# Reading an antibody interface with a CENP-V/GFA domain protein

The starting design is an antibody Fv that sits across strands and loops of its target, a bacterial CENP-V/GFA domain-containing protein.

Starting design: VH: QVQLVQSGAEVVKPGASVKVSCKASGYTFTDSFIHWVRQAPGQGLEWIGSIFPKVRFTNYAQKFQGRATLTVDTSISTAYMELSRLRSDDTAVYYCTRNNLDLGEVLDVWGKGTTVTVSS VL: DIVMTQTPLSLSVTPGQPASISCKSSQSFDTPELKNMFSWYLQKPGQSPQSLIYKVSKRFSGVPDRFSGSGSGTDFTLKISRVEAEDVGVYYCGQGLNLTYTFGSGTKVEIK

Target: MTKHSASCACGALRVRLEAQPLRISLCHCEACKKRTGSAFGVAVFFDRSAAEISGPSQTFERIGESGKQIVFHFCPACGSTVFWYPEMRPDRIALALGAFGDDSGLAPEQAVHKEQQVPWVRIDLP

Backbone model:
């Protein structure tokens, strides 16, 4: 049983998972870039039932591309977005890749919205 | 072993303030919340507030907002609760307690309590 | 503000007999990620509270297996299969959603 641990920058909001990720996806869309303050966002997807969440979170809601609501959870102490529930899969939980730390061994296997990719970014996918 | 050691009993007059200390040992102080819970004589448990020492993030029960102040000194692994404008109904035992976030939302280690008596 | 309602307020139990304590919350804890918010505590006479059960049903180290927790949604139960003299005290349920803790009013357990 693989164990994963994710947290916000200050460590107050934590997610533990005793499961393998279902998918790791890199997104070039404008919303993900603005949300992360980066050239792209990377989401790690798990079965929602595998997640154990502790610590405070606040939410921010937006309408996704499907027209359904996405609810993002961030740490009120440090502002890091840690997890959200994908708009089309209420049985899943998505986590920011950066929340897992450098030694997680997690890497994206696909990229989406490549038409919005920042030109200087180069992504080496398997 | 994880321990929370609290300061001794206090007798104070109405309108004054009291500051209770809670020294932690046996774990990394900055990795867990410290909570404060009080118990008036013959009464149940009443949550006052919490602090996350790493960034000094605080949260207070509405009843105590503006009267309770939670602080820490991370150099000596010590949390403090100050309660101002004391009234006779603030007479209680005041506990510090820890939330180890890896266990979920539970108060897993408790101090022995500090009795505060508000007496004219 | 989540209200935790405990019943009964007191129990008088013959040693060796079972005991059951109910706790009802004003808000549901149905989702898997929220189930780790519910706990049980025991305060023995003259002592500070101690943790018994976390995540609804998990026993803390050193807690005898005669203690069991269960429940879902708004309804939670602590059972003691055979009450012993050392189990005397006040039992509290508690919840910690968003690190805002509230407790039940307590159930006093005594030996007949």

Numbering is sequential along each chain, and binder residues carry a VH or VL label. VH F33, F52, V55 and F57 cover the target loops around C10, A12, P56 and A77. VH L101 lies against target A12, R14 and S54. Salt bridges join VH D102 to target R14, VL E33 to target R48, and VL K55 to target E52.

All structures and binding outcomes here are computer predictions, not measurements. Each mutant is built from and compared with the incumbent, the best design so far.

## Mutant 1

Q: Does VH F57->W/VH E105->F/VL L99->N reduce how well the binder holds the target?

A: No, the predicted hold becomes far firmer, and this mutant becomes the incumbent. VH W57 covers target P56, P76 and A77, as phenylalanine did. VL N99 stays against target P56 and trades contact with G55 for a hydrogen bond to the S57 backbone. VH F105 loses the glutamate's bond to the target G55 backbone and finds no steady partner. The larger ring and the new amide bond may both help, but their effects cannot be separated.

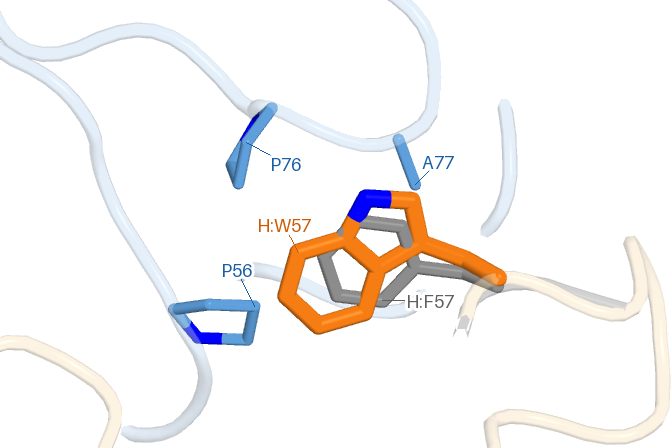
VH F57->W beside target P56, P76 and A77, with the old side chain gray, the new one orange and target residues blue. Here and below, any dashes link polar atoms that lie close in one sampled model; the description keeps to bonds found in a majority of the models.

## Mutant 2

Q: Would you expect VH S32->A/VH L101->M/VL N36->Q to loosen the hold?

A: Yes, the predicted hold loosens greatly. In the incumbent, VH L101 and VL N36 hydrogen-bond to target S54 and I53 respectively, while VH S32 has no lasting target contact. The mutant cannot be placed reliably, so its contacts are unknown.

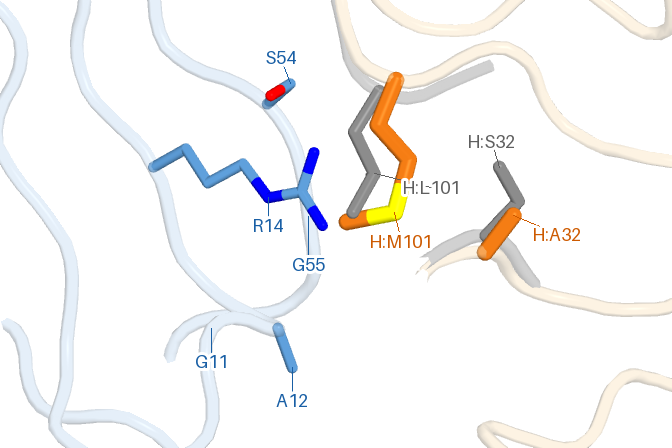
VH L101->M/VH S32->A near target A12, R14 and S54.

## Mutant 3

Q: Can you say whether VH D102->S/VH G104->L/VL E33->Y raises binding?

A: It doesn't; predicted binding falls sharply. The acids that pair with target R14 and R48 both disappear, and leucine adds bulk where VH G104 just grazes target S54. Losing two salt bridges is a plausible cause, though no dependable structure confirms it.

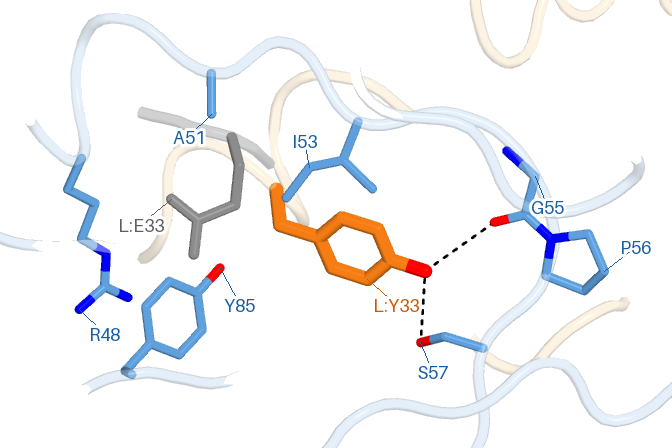
VL E33->Y near target R48, I53 and Y85.

## Mutant 4

Q: Does VH F52->V/VH L101->Y/VH G104->R cost us anything in binding?

A: Yes, much predicted binding is lost, and the binder's placement becomes uncertain. Valine probably covers less of target C10, G11 and A12 than the VH F52 ring does, while tyrosine and arginine may crowd the strand at target S54.

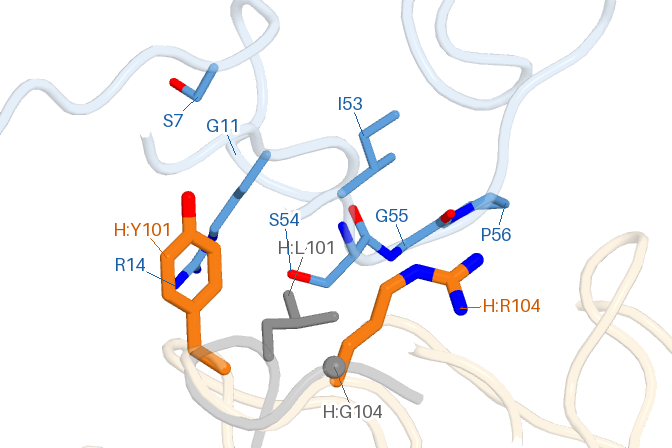
VH L101->Y/VH G104->R overlaid on the incumbent's pose, near target R14, S54 and G55.

## Mutant 5

Q: Would VH L101->M/VL N36->Q help or hurt the interaction?

A: Hurt, according to the prediction. VH M101 keeps contact with target A12 and R14 and the backbone bond to S54, but no longer rests against S54. VL Q36 retains the bond to target I53, adds one to the A51 backbone and touches E52. More contacts need not mean a better fit; perhaps branched leucine suits this spot better than flexible methionine.

Mutant 2 differs only by VH S32->A and fares worse still, suggesting that this serine supports its own loop.

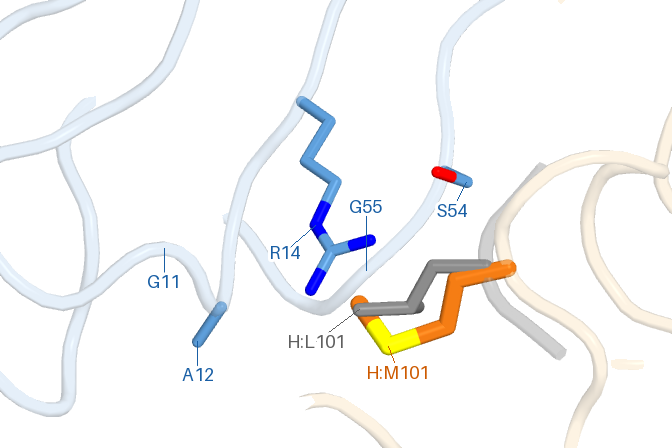
VH L101->M near target A12, R14 and S54.

## Mutant 6

Q: May I ask whether VH F33->S/VH F52->L/VH V55->P reduces the hold?

A: Yes, the predicted hold is greatly reduced, with no trustworthy arrangement to inspect. Two aromatic rings that cover target C10 to A12 and P56 are removed, probably leaving that surface poorly covered. Proline might also distort the binder loop beside target C10.

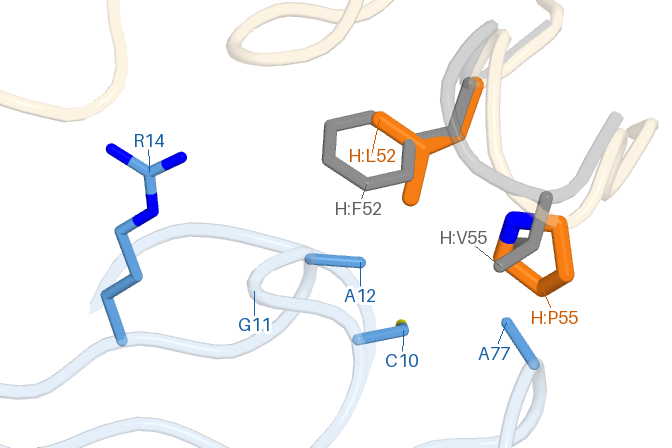
VH F52->L/VH V55->P overlaid on the incumbent's pose, near target C10, G11 and A12.

## Mutant 7

Q: Would you expect VH K54->V/VH W57->M to loosen the hold?

A: Yes, the modelled hold loosens severely. VH K54 only brushes target A9 and C10 here, whereas VH W57 spans target P56, P76 and A77. Prolines often stack well on aromatic faces, which methionine lacks. That explanation is tentative, since two residues change and the new geometry is uncertain.

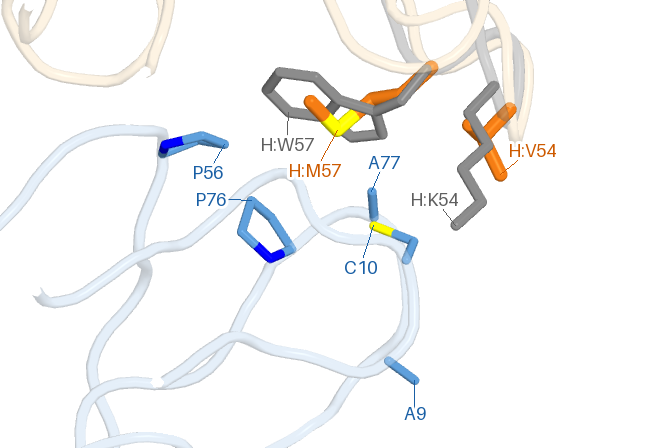
VH W57->M/VH K54->V near target C10, P56, P76 and A77.

## Mutant 8

Q: Can you say whether VH D31->P/VL Y101->R raises binding?

A: It does raise predicted binding, making this the incumbent. VH P31 keeps the backbone hydrogen bond to target R14, which needs no acidic side chain. Neither tyrosine nor arginine at VL 101 steadily touches the target. Elsewhere, VH F105 now settles against target S54 and G55, so the gain may come indirectly from loop positioning.

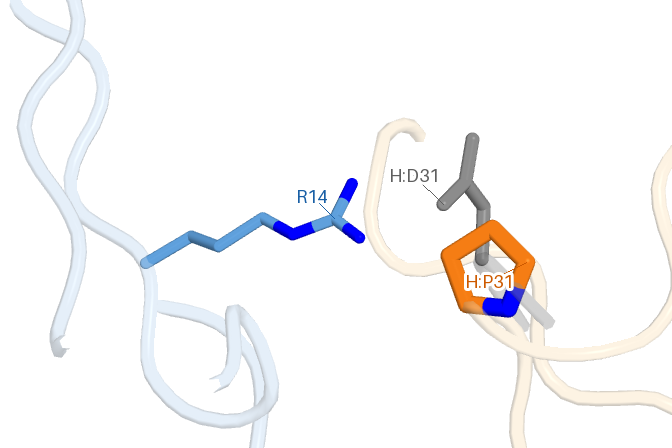
VH D31->P beside target R14.

## Mutant 9

Q: Does VH F33->L/VH F52->R/VH F105->D cost us any binding?

A: Yes, the predicted loss is large, and no reliable placement emerges. Three rings leave the interface. Those against target C10 to A12 and against S54 and G55 give way to charges, which are probably costly to bury without partners.

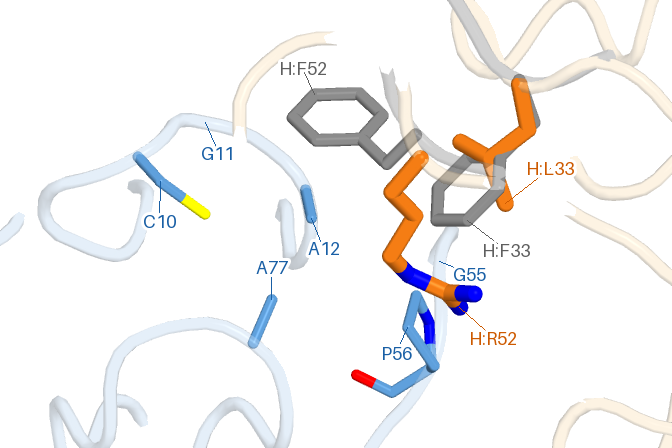
VH F52->R/VH F33->L overlaid on the incumbent's pose, near target C10, A12 and P56.

## Mutant 10

Q: Would VH P31->T/VH K54->R/VL N99->D help or hurt?

A: Hurt, as modelled. VH T31 preserves the bond to target R14, and VH R54 touches and hydrogen-bonds to target C10, as the incumbent's lysine now does. VL D99 stays against target P56 but loses the S57 backbone bond, possibly because aspartate lacks asparagine's hydrogen-bond donor. VL P32 also loses contact with target S49. Either loss could contribute.

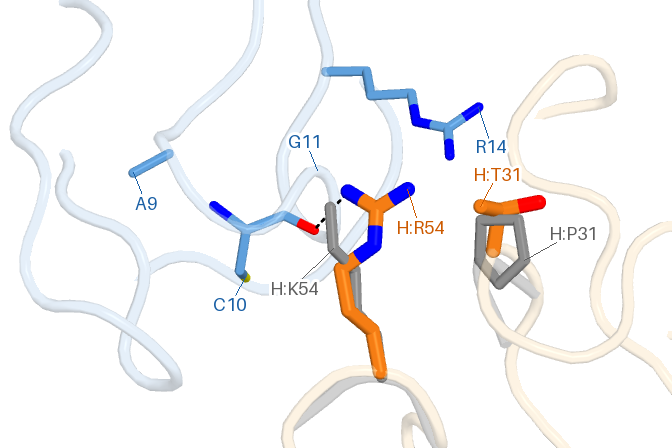
VH K54->R/VH P31->T near target C10 and R14.

## Mutant 11

Q: Does VH W57->M/VL N36->V/VL K55->Y reduce how well the binder holds on?

A: Yes, the predicted hold is much reduced. VH M57 keeps target P56 and A77 but loses P76, including a backbone hydrogen bond that tryptophan makes in the incumbent. VL V36 gives up the bond to the target I53 backbone. VL Y55 touches and hydrogen-bonds to target E52 instead of forming a salt bridge. VL N99 also trades its bond to target S57 for contact with G55. Together, these polar losses likely outweigh the new contacts.

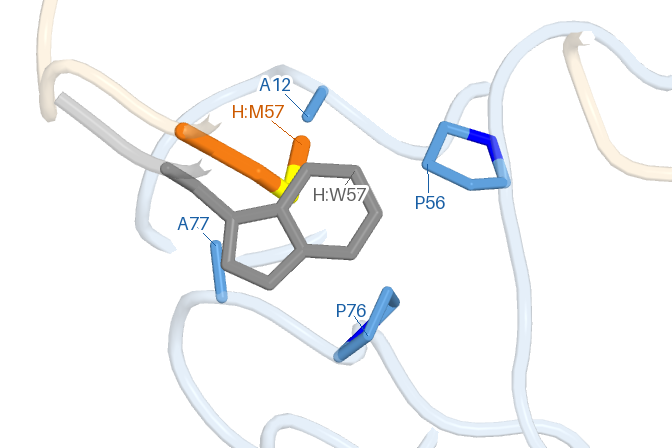
VH W57->M near target P56, P76 and A77.

## Mutant 12

Q: Would you expect VH F52->I/VH L101->Q/VL K58->R to loosen the hold?

A: Yes, the computed hold loosens greatly, leaving the new contacts uncertain. VL K58 hardly reaches target E52, and arginine keeps its charge. Likelier causes are losing the ring over target C10 to A12 and putting a polar amide where leucine meets target A12.

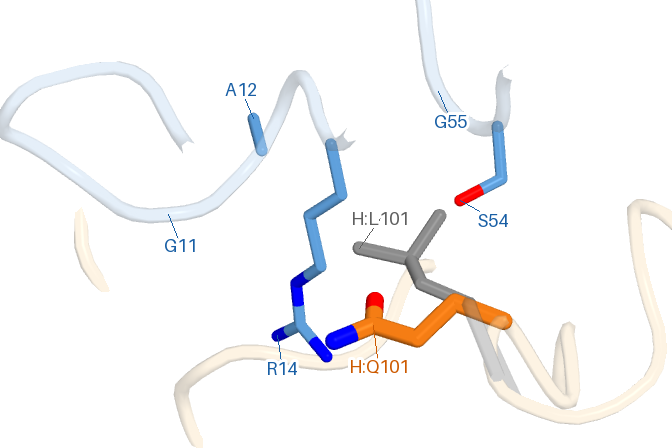
VH L101->Q overlaid on the incumbent's pose, near target A12, R14 and S54.

## Mutant 13

Q: Can you say whether VH R56->G/VH N100->D/VL M37->K raises binding?

A: It does in the prediction, and this mutant becomes the incumbent. None of these positions steadily touches the target before or after, so contacts do not explain the gain. Altered loop shape or charge balance is a possibility.

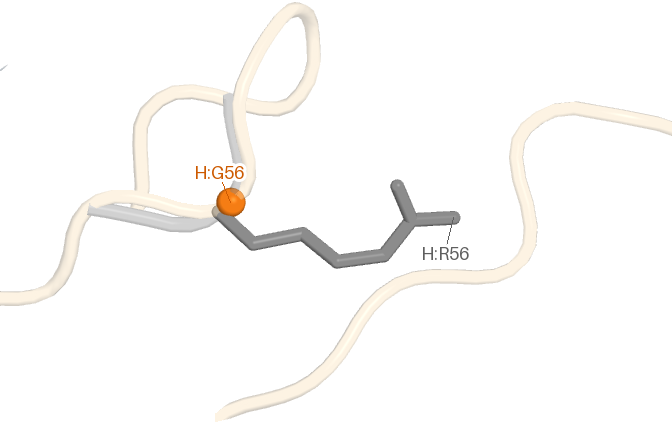
VH R56->G, with no target residue close enough to draw.

## Mutant 14

Q: Does VH P31->I/VH F33->V/VL N99->S cost us anything in binding?

A: Yes, predicted binding drops steeply, and the complex cannot be modelled with confidence. Valine removes the ring against target A12 and P56, and serine may be too short to reach the target S57 backbone. Isoleucine could keep the backbone bond to target R14, but lacks proline's rigidity.

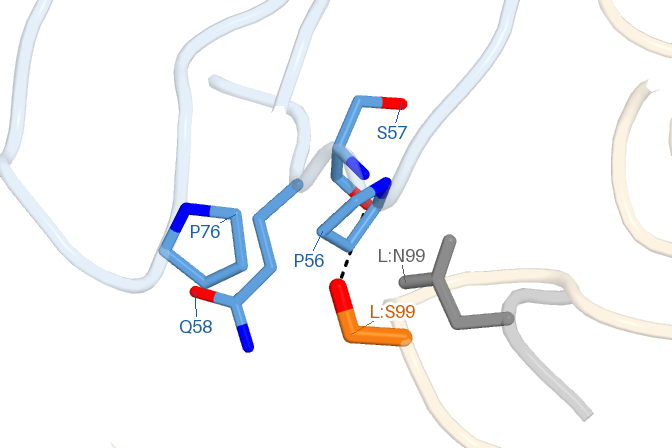
VL N99->S near target P56 and S57.

## What this target wants

The overall best is mutant 13, predicted to bind far better than the start, with a confidently modelled interface. It carries VH D31->P/R56->G/F57->W/N100->D/E105->F and VL M37->K/L99->N/Y101->R.

Final design: VH: QVQLVQSGAEVVKPGASVKVSCKASGYTFTPSFIHWVRQAPGQGLEWIGSIFPKVGWTNYAQKFQGRATLTVDTSISTAYMELSRLRSDDTAVYYCTRNDLDLGFVLDVWGKGTTVTVSS VL: DIVMTQTPLSLSVTPGQPASISCKSSQSFDTPELKNKFSWYLQKPGQSPQSLIYKVSKRFSGVPDRFSGSGSGTDFTLKISRVEAEDVGVYYCGQGLNNTRTFGSGTKVEIK

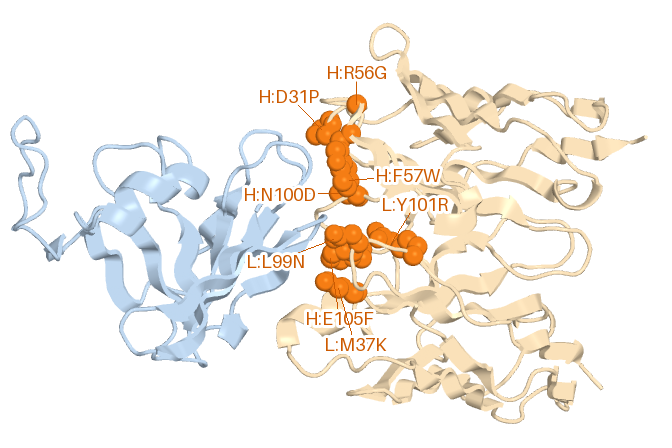
The whole final complex, with the target pale blue, the binder pale orange and side chains that differ from the start as orange spheres.

The predictions favor aromatic cover for the target's small residues and prolines: VH F33 and F52 around target A12, VH W57 on target P56, P76 and A77, and VH F105 on target S54 and G55. They favor leucine at VH 101, and asparagines at VL 36 and 99 to bond with the target backbone at I53 and S57. Every incumbent also keeps VH D102, VL E33 and VL K55 opposite target R14, R48 and E52.

Because replacements come in groups, these preferences are inferences. The predictions argue against swapping the rings for smaller or charged side chains, removing the salt bridges, crowding target S54, or replacing VH S32 with alanine.